Edits to a nanobody against a heavy-metal-associated domain-containing protein

The target is a heavy-metal-associated domain-containing protein from Balneolaceae, possibly one domain of it: MGSIEVYKTDVEDRVTAKSIVDTIRQSLPNCNPSFDLEDCDKVLRVESLNDEINESKIRNILQDYGYHMENLP

The starting nanobody, numbered sequentially along its chain: QVQLQESGGGLVEAGGSLRLSCLGSGLIFSEFLMGWFRQAPGKEREFVASITRDGADTNYADSVKGRFTISRDNAKNTVYLQMSSLKPEDTAVYYCAGLARSGTNVWGQGTQVTVSS

Modelled complex:
């Protein structure tokens, strides 16, 4: 069963957002990430064709770039 | 009714090539993130490849990079998997899958690929 998760982030820069998206795609090839930087929460949206999104890996990727991520309810 | 149907599987010798097709019906194909998965006997289903809605971006499992190519033709409601340099380890049932932005998720019934050594 596929899934979609959305996260609040503090990423604001488009170049950095692209780098993070590329890193997530390389690390989690079954995931399709995208940022909505116009949103006040700087939302990262992640789509997966299979059941689970590895949130810990995504959080670690953002953390390696110096950014924070939290779940949106 | 949204459905996906794979075709093109079969028996092929190691080093050979095979092209899988996945036809969608009852859906607006361009709304779907599309991908291929495979499941070998006794193993968990694994990701093979994916392609974005407009075809601009693709992803591949490390095990198939450089050998497999995913593509799509939205006008024909079809996604493809071109497989080359096939190995016995590629033997599996191959499944096509789609995910709409709405969260609608569809899977095909699968097509068998058998690579003989």
């Amino acid at each position: 069963m596929g899934s979609i998760e959305v996260y609040k982030t503090d990423v604001e820069d488009r170049v950095t957002a692209k780098s993070i998206v590329d890193t997530i795609r390389q690390s989690l090839p079954n995931c399709n990430p995208s940022f909505d930087l116009e949103d006040c929460d700087k939302v990262l949206r992640v789509e997966s064709l299979n059941d689970e999104i590895n949130e810990s890996k995504i959080r670690n990727i953002l953390q390696d770039y110096g950014y924070h991520m939290e779940n949106l309810p | 009714q949204v459905q996906l149907q794979e075709s093109g599987g079969g028996l092929v010798e190691a080093g050979g090539s095979l092209r899988l097709s996945c036809l969608g019906s009852g859906l607006i194909f361009s709304e779907f993130l599309m991908g291929w998965f495979r499941q070998a006997p006794g193993k968990e289903r694994e990701f093979v490849a994916s392609i974005t809605r407009d075809g601009a971006d693709t992803n591949y499992a490390d095990s198939v990079k450089g050998r497999f190519t995913i593509s799509r033709d939205n006008a024909k409601n079809t996604v493809y998997l071109q497989m080359s340099s096939l190995k016995p380890e590629d033997t599996a049932v191959y499944y096509c899958a789609g995910l709409a932005r709405s969260g609608t998720n569809v899977w095909g019934q699968g097509t068998q690929v058998t690579v003989s050594s």

All structures and binding effects here are computed predictions, with no experimental measurements behind them.

Q: We are deciding which designs to keep, so should Leu99 to Ser, in the binder's CDR3, bind worse than the parent, the best design so far?

A: Yes, it is predicted to bind far worse. Leu99 rests against Glu47 on a target strand, and with serine there is no reliable binding pose. The small polar side chain probably cannot replace leucine's nonpolar bulk. The starting design remains the parent.

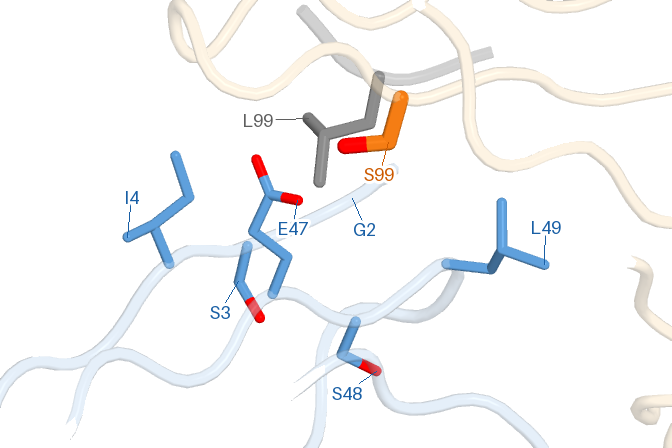
Leu99 to Ser near target Gly2, Glu47 and Leu49, with the old side chain gray, the new one orange and target residues blue. Dashes in these pictures mark polar contacts in a single prediction; the text follows the consensus of the predictions, so the two can differ.

Q: What is the expected outcome of Leu33 to Arg, in the binder's CDR1?

A: Binding is likely to be greatly impaired. Leu33 lies against target Asn32 and Leu49, while the arginine variant finds no dependable placement. Burying a charge beside Leu49 is a plausible cost. Leucine stays.

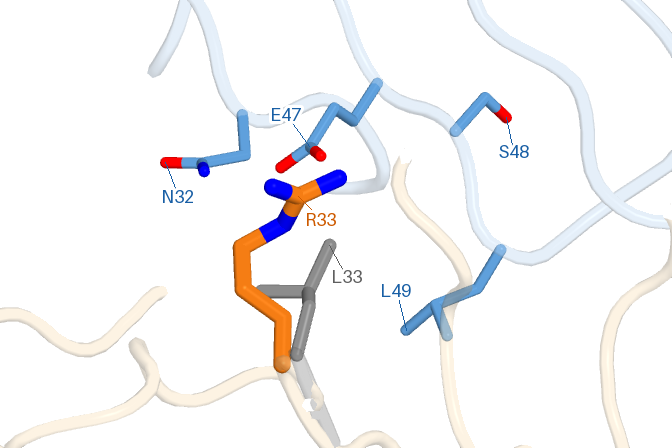
Leu33 to Arg, laid onto the parent's pose, with target Asn32, Glu47, Ser48 and Leu49.

Q: Good or bad for binding: Leu33 to Gly?

A: Very bad, by prediction. Glycine removes the side chain that meets target Asn32 and Leu49, and the complex can no longer be modelled with confidence. No charge is added this time, which suggests that the nonpolar contact itself matters. The edit is dropped.

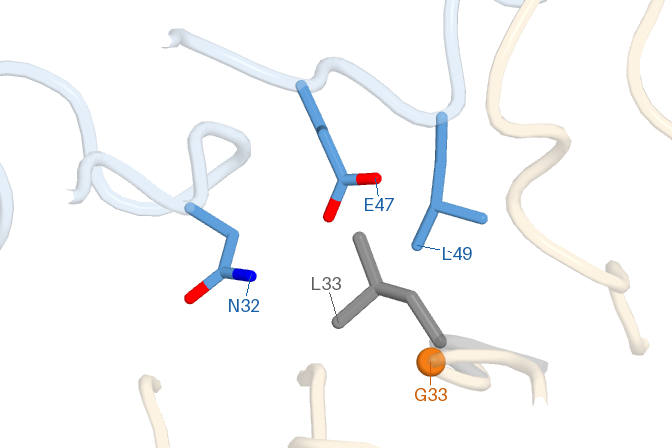
Leu33 to Gly, superimposed on the parent's pose, beside target Asn32, Glu47 and Leu49.

Q: Does Gly103 to Ala, in the binder's CDR3, affect binding?

A: It seems to: predicted binding weakens sharply. Gly103 only grazes target Ile4, yet alanine leaves no convincing pose. So faint a contact does not explain the loss. Perhaps the loop needs a backbone shape that glycine adopts more easily, or lacks room for a methyl group. Glycine stays.

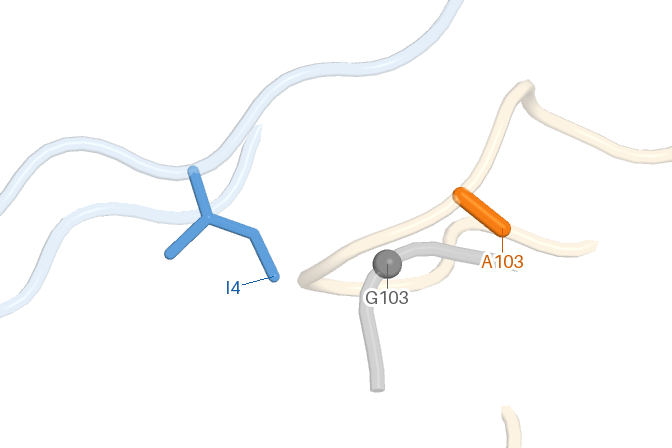
Gly103 to Ala, placed on the parent's pose, next to target Ile4.

Q: Is Asn105 to Ser, in the binder's CDR3, positive, negative or null for affinity?

A: Positive, the prediction says. Asn105 touches target Gly2 and hydrogen-bonds to its backbone, and serine keeps that bond with a shorter side chain. Binder Leu99 now reaches Gly2 too, although binder Asn59 loses its packing against target Arg25. The smaller residue may let CDR3 settle closer to the strand. This variant becomes the parent.

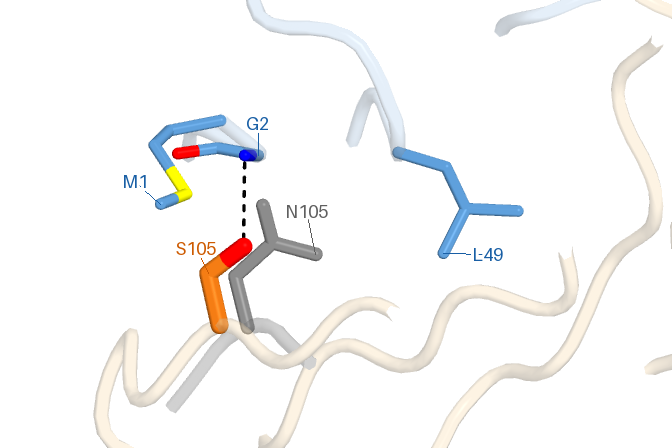
Asn105 to Ser, with target Met1, Gly2 and Leu49.

Q: Should we expect Ala97 to Arg, at the base of the binder's CDR3, to bind worse than this parent?

A: Yes, the prediction is worse. Alanine only brushes target Leu49, whereas arginine lies against it, hydrogen-bonds to its backbone and forms a salt bridge with target Asp51. However, binder Arg101 now sits close to target Arg45, positive against positive. That repulsion, or the cost of stripping water from the new arginine, may outweigh the added contacts. Alanine stays.

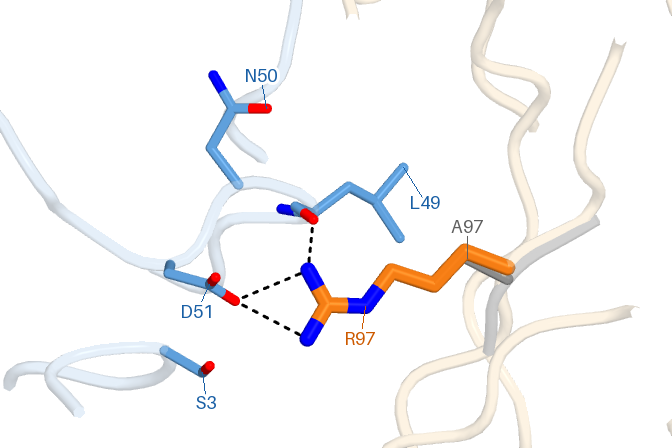
Ala97 to Arg among target Ser3, Leu49, Asn50 and Asp51.

Q: How is Gly35 to Leu, in the binder's CDR1, expected to compare with the parent?

A: Binding is likely to be much poorer. Gly35 makes only glancing contact with target Leu49, and the leucine variant has no trustworthy pose. Pairing two leucines sounds attractive, but the target's leucine may need the space that glycine leaves open. The parent is unchanged.

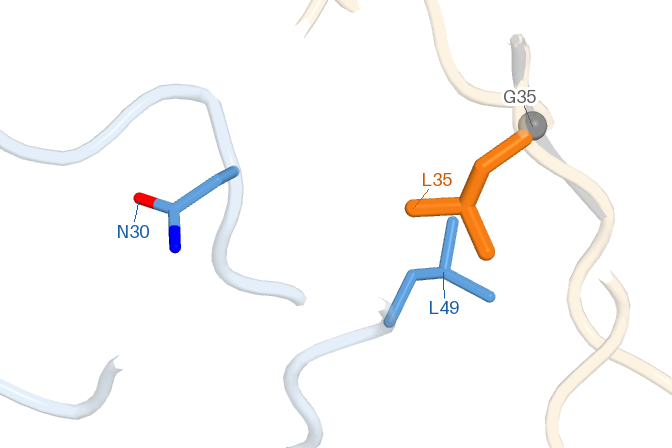
Gly35 to Leu, overlaid on the parent's pose, with target Asn30 and Leu49.

Q: Now that the parent carries Ser105, is Leu33 to Arg good or bad for binding?

A: Very bad again, as computed. Leucine's fit against target Asn32 and Leu49 gives way to an uncertain pose. The change in CDR3 does not appear to make a charge here any more welcome, and the variant is set aside.

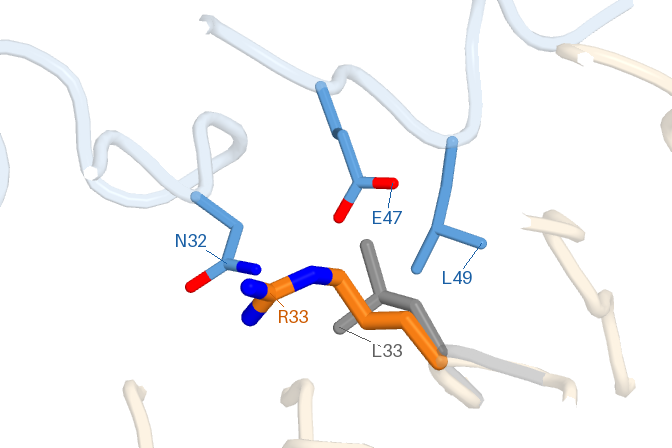
Leu33 to Arg, laid onto the Ser105 parent's pose, near target Asn32, Glu47 and Leu49.

Q: Tell me whether Leu33 to Phe changes how the binder binds.

A: It seems to: predicted binding improves. The ring keeps leucine's contacts with target Asn32 and Leu49 and extends to Asn30 and Cys31. In CDR2, binder Ser50 gains a hydrogen bond to the backbone of target Pro29, while binder Asn59 moves its hydrogen bond from that backbone to Arg25's and packs against Arg25 again. A broad nonpolar face apparently covers this patch more fully. Phe33 joins Ser105 in the new parent.

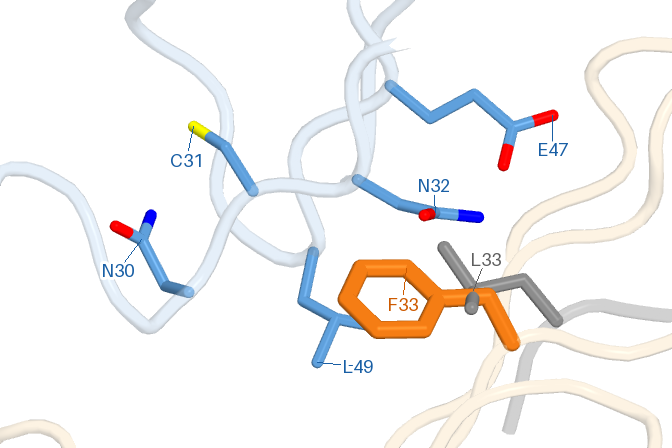
Leu33 to Phe, with target Asn30, Cys31, Asn32, Glu47 and Leu49.

Q: How would you rate Phe33 to Gln for affinity?

A: Strongly negative, most likely. The ring spans target Asn30, Cys31, Asn32 and Leu49, and with glutamine no credible pose emerges. An amide could in principle pair with the asparagines, but this patch seems to need nonpolar cover instead. Phenylalanine stays.

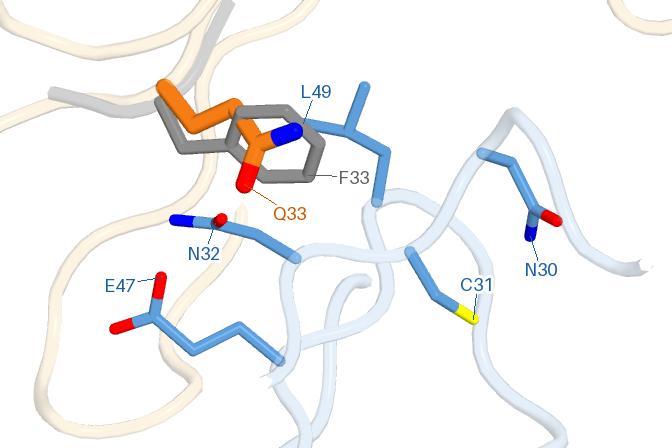
Phe33 to Gln, set on the parent's pose, with target Asn30, Cys31, Asn32, Glu47 and Leu49.

Q: In choosing what to keep, should we expect Gly35 to Arg to bind worse than the parent?

A: Yes, far worse in the prediction. Where glycine just skims target Leu49, arginine brings both bulk and charge, and the binder loses any well-defined placement. Crowding would account for both this result and the one with leucine. The edit is discarded.

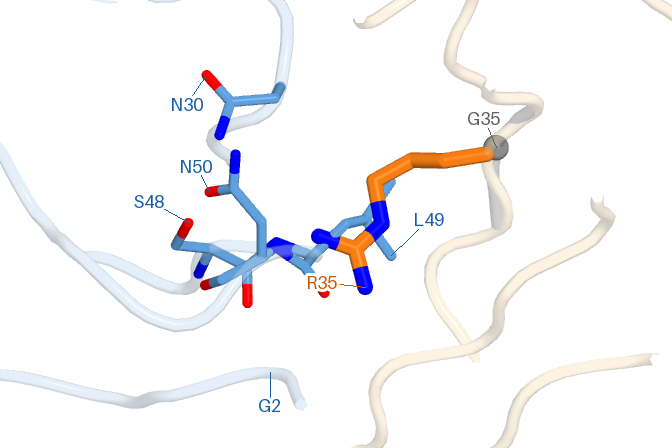
Gly35 to Arg, overlaid on the parent's pose, amid target Gly2, Asn30, Ser48, Leu49 and Asn50.

Q: What outcome is expected for Gly35 to Ala?

A: Binding is likely to be severely impaired. Alanine makes no lasting contact in place of glycine's light touch on target Leu49, and binder Phe33 comes away from target Asn30, Cys31 and Leu49. Binder Phe37 picks up Asn30, while binder Asp57 forms a salt bridge with target Lys18 but nears the like-charged Asp22. A single methyl group appears enough to push the binder out of position. Glycine stays.

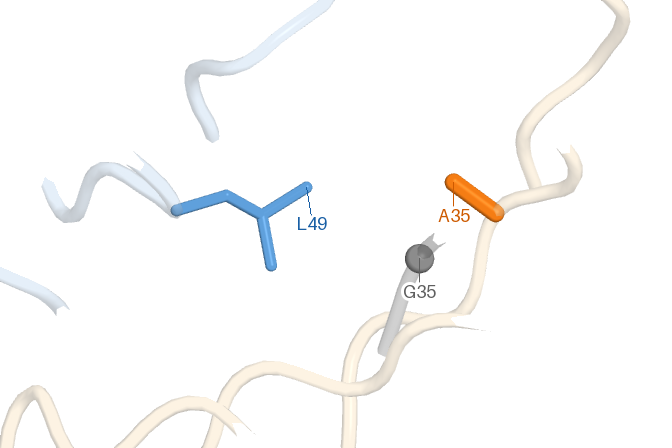
Gly35 to Ala beside target Leu49.

Q: Good or bad with Phe33 in place: Gly35 to Leu?

A: Very bad, the calculation suggests. As before, replacing the glycine next to target Leu49 leaves the pose unresolved. Alanine, leucine and arginine together suggest that there is no room for a side chain here. The parent stands.

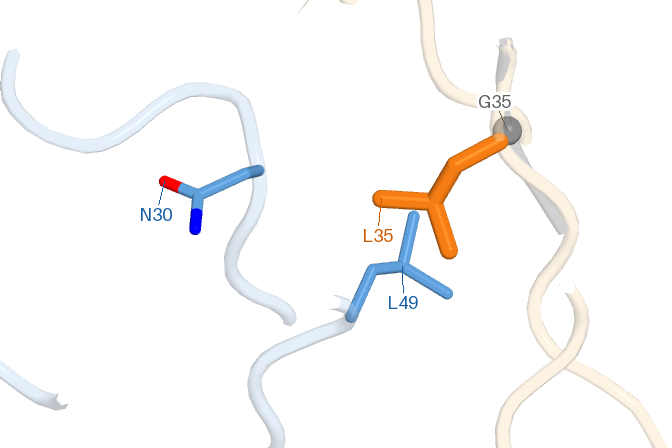
Gly35 to Leu, superimposed on the Phe33 parent's pose, with target Asn30 and Leu49.

Q: Does Asn59 to Trp, in the binder's CDR2, make a difference to binding?

A: It appears to: modelled binding weakens. Asn59 touches target Arg25 and Pro29 and hydrogen-bonds to the backbone of Arg25, at the end of a helix. Tryptophan keeps only the packing against Arg25, and binder Asp57 loses its own contact with that residue. The rigid double ring may be too bulky for this spot. It is not kept.

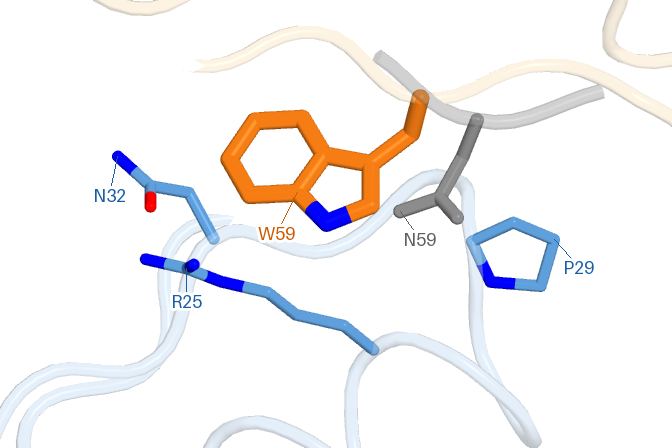
Asn59 to Trp, with target Arg25, Pro29 and Asn32.

Q: Positive, negative or null for affinity: Asn59 to Gln?

A: Most likely positive, by prediction. Glutamine gives up the hydrogen bond to the target's Arg25 backbone but still lies along both Arg25 and Pro29. That bond is therefore dispensable in the model, though the contacts alone do not explain the gain. A slightly longer, flexible side chain may fit more comfortably. Gln59 is carried into the parent.

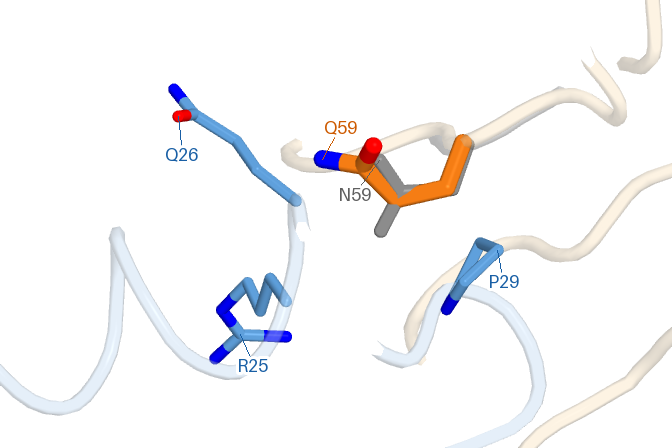
Asn59 to Gln near target Arg25, Gln26 and Pro29.

Q: Would Ser50 to Ile, in the binder's CDR2, bind worse than the parent we now hold?

A: Yes, it is computed to bind much worse. Serine hydrogen-bonds to the backbone of target Pro29, which isoleucine's side chain cannot do. Isoleucine leans on target Asn30 instead, while binder Phe33 loses Asn30 and picks up target Glu47. The branched side chain probably costs both the bond and the ring's preferred position. Serine stays.

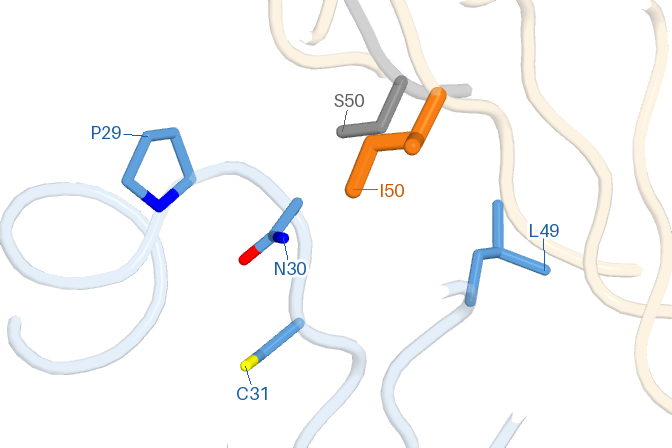
Ser50 to Ile, with target Pro29, Asn30, Cys31 and Leu49.

Q: What should we expect from Arg101 to Gln, in the binder's CDR3?

A: Binding is likely to be impaired. Both residues hydrogen-bond to target Arg45 through their own backbone, so the direct contacts leave the decline unexplained. Arginine's charge may offer some longer-range attraction to this acidic target, but that is conjecture. Arg101 is retained.

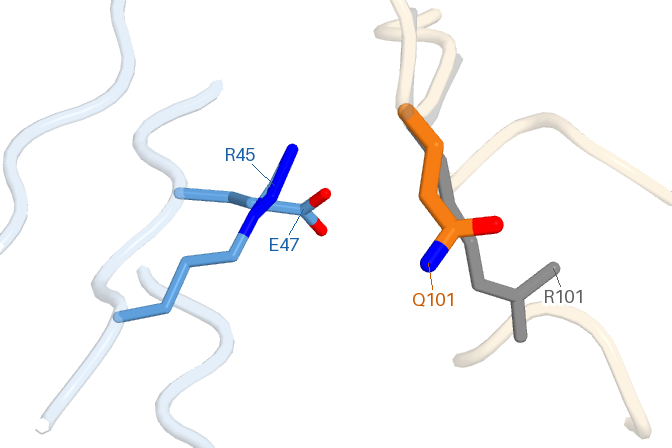
Arg101 to Gln beside target Arg45 and Glu47.

Q: Is Phe33 to Ser good or bad for binding?

A: It is predicted to be very bad. Serine is too short to cover target Asn30, Cys31, Asn32 and Leu49, and no stable placement is found. Like glycine, glutamine and arginine, it lacks the large nonpolar side chain that this position seems to require. The parent is kept.

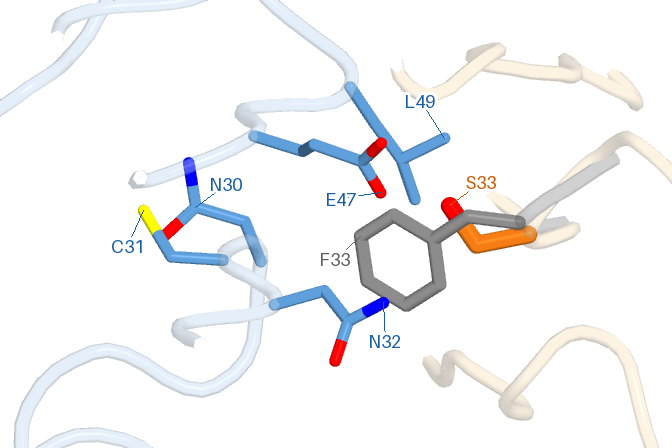
Phe33 to Ser, laid onto the parent's pose, with target Asn30, Cys31, Asn32, Glu47 and Leu49.

The best design overall carries Asn105 to Ser, Leu33 to Phe and Asn59 to Gln. It is predicted to bind far better than the starting nanobody, with a confidently modelled interface.

Its sequence is: QVQLQESGGGLVEAGGSLRLSCLGSGLIFSEFFMGWFRQAPGKEREFVASITRDGADTQYADSVKGRFTISRDNAKNTVYLQMSSLKPEDTAVYYCAGLARSGTSVWGQGTQVTVSS

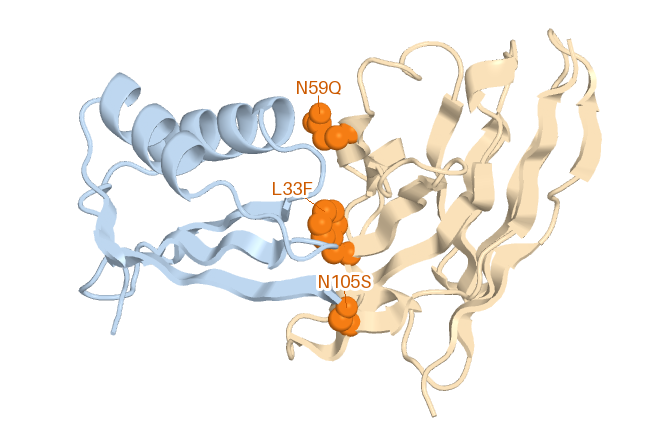
The whole final complex, with the target pale blue, the binder pale orange and the side chains that differ from the start as orange spheres.

The predictions favor nonpolar cover around target Leu49 and the stretch from Pro29 to Asn32. Binder position 33 wants a large hydrophobic side chain, with phenylalanine the best of those tried. Binder Leu99 supplies bulk against target Gly2, Glu47 and Ser48. The binder's framework residues, never varied, extend this surface: Phe37 meets target Leu49 and Asn50, Phe47 meets Pro29 and Asn30, and Trp107 meets Met1 and Asn50.

Around that core, the predictions favor small polar residues that reach the target's backbone, with binder Ser50 bonding to Pro29 and Ser105 to Gly2. They prefer a flexible glutamine at binder position 59, along target Arg25 and Pro29, and arginine over glutamine at 101. Binder Arg53 keeps its salt bridge with target Glu47 and binder Asp57 its contact with Arg25, though neither was edited.

The changes to avoid, on these predictions, are small, polar or charged residues at binder position 33, serine at 99, and bulky replacements such as isoleucine at 50, tryptophan at 59 or arginine at 97. Binder Gly35 and Gly103 are best left as glycine: they hardly touch the target, yet even alanine at either position is predicted to weaken binding greatly.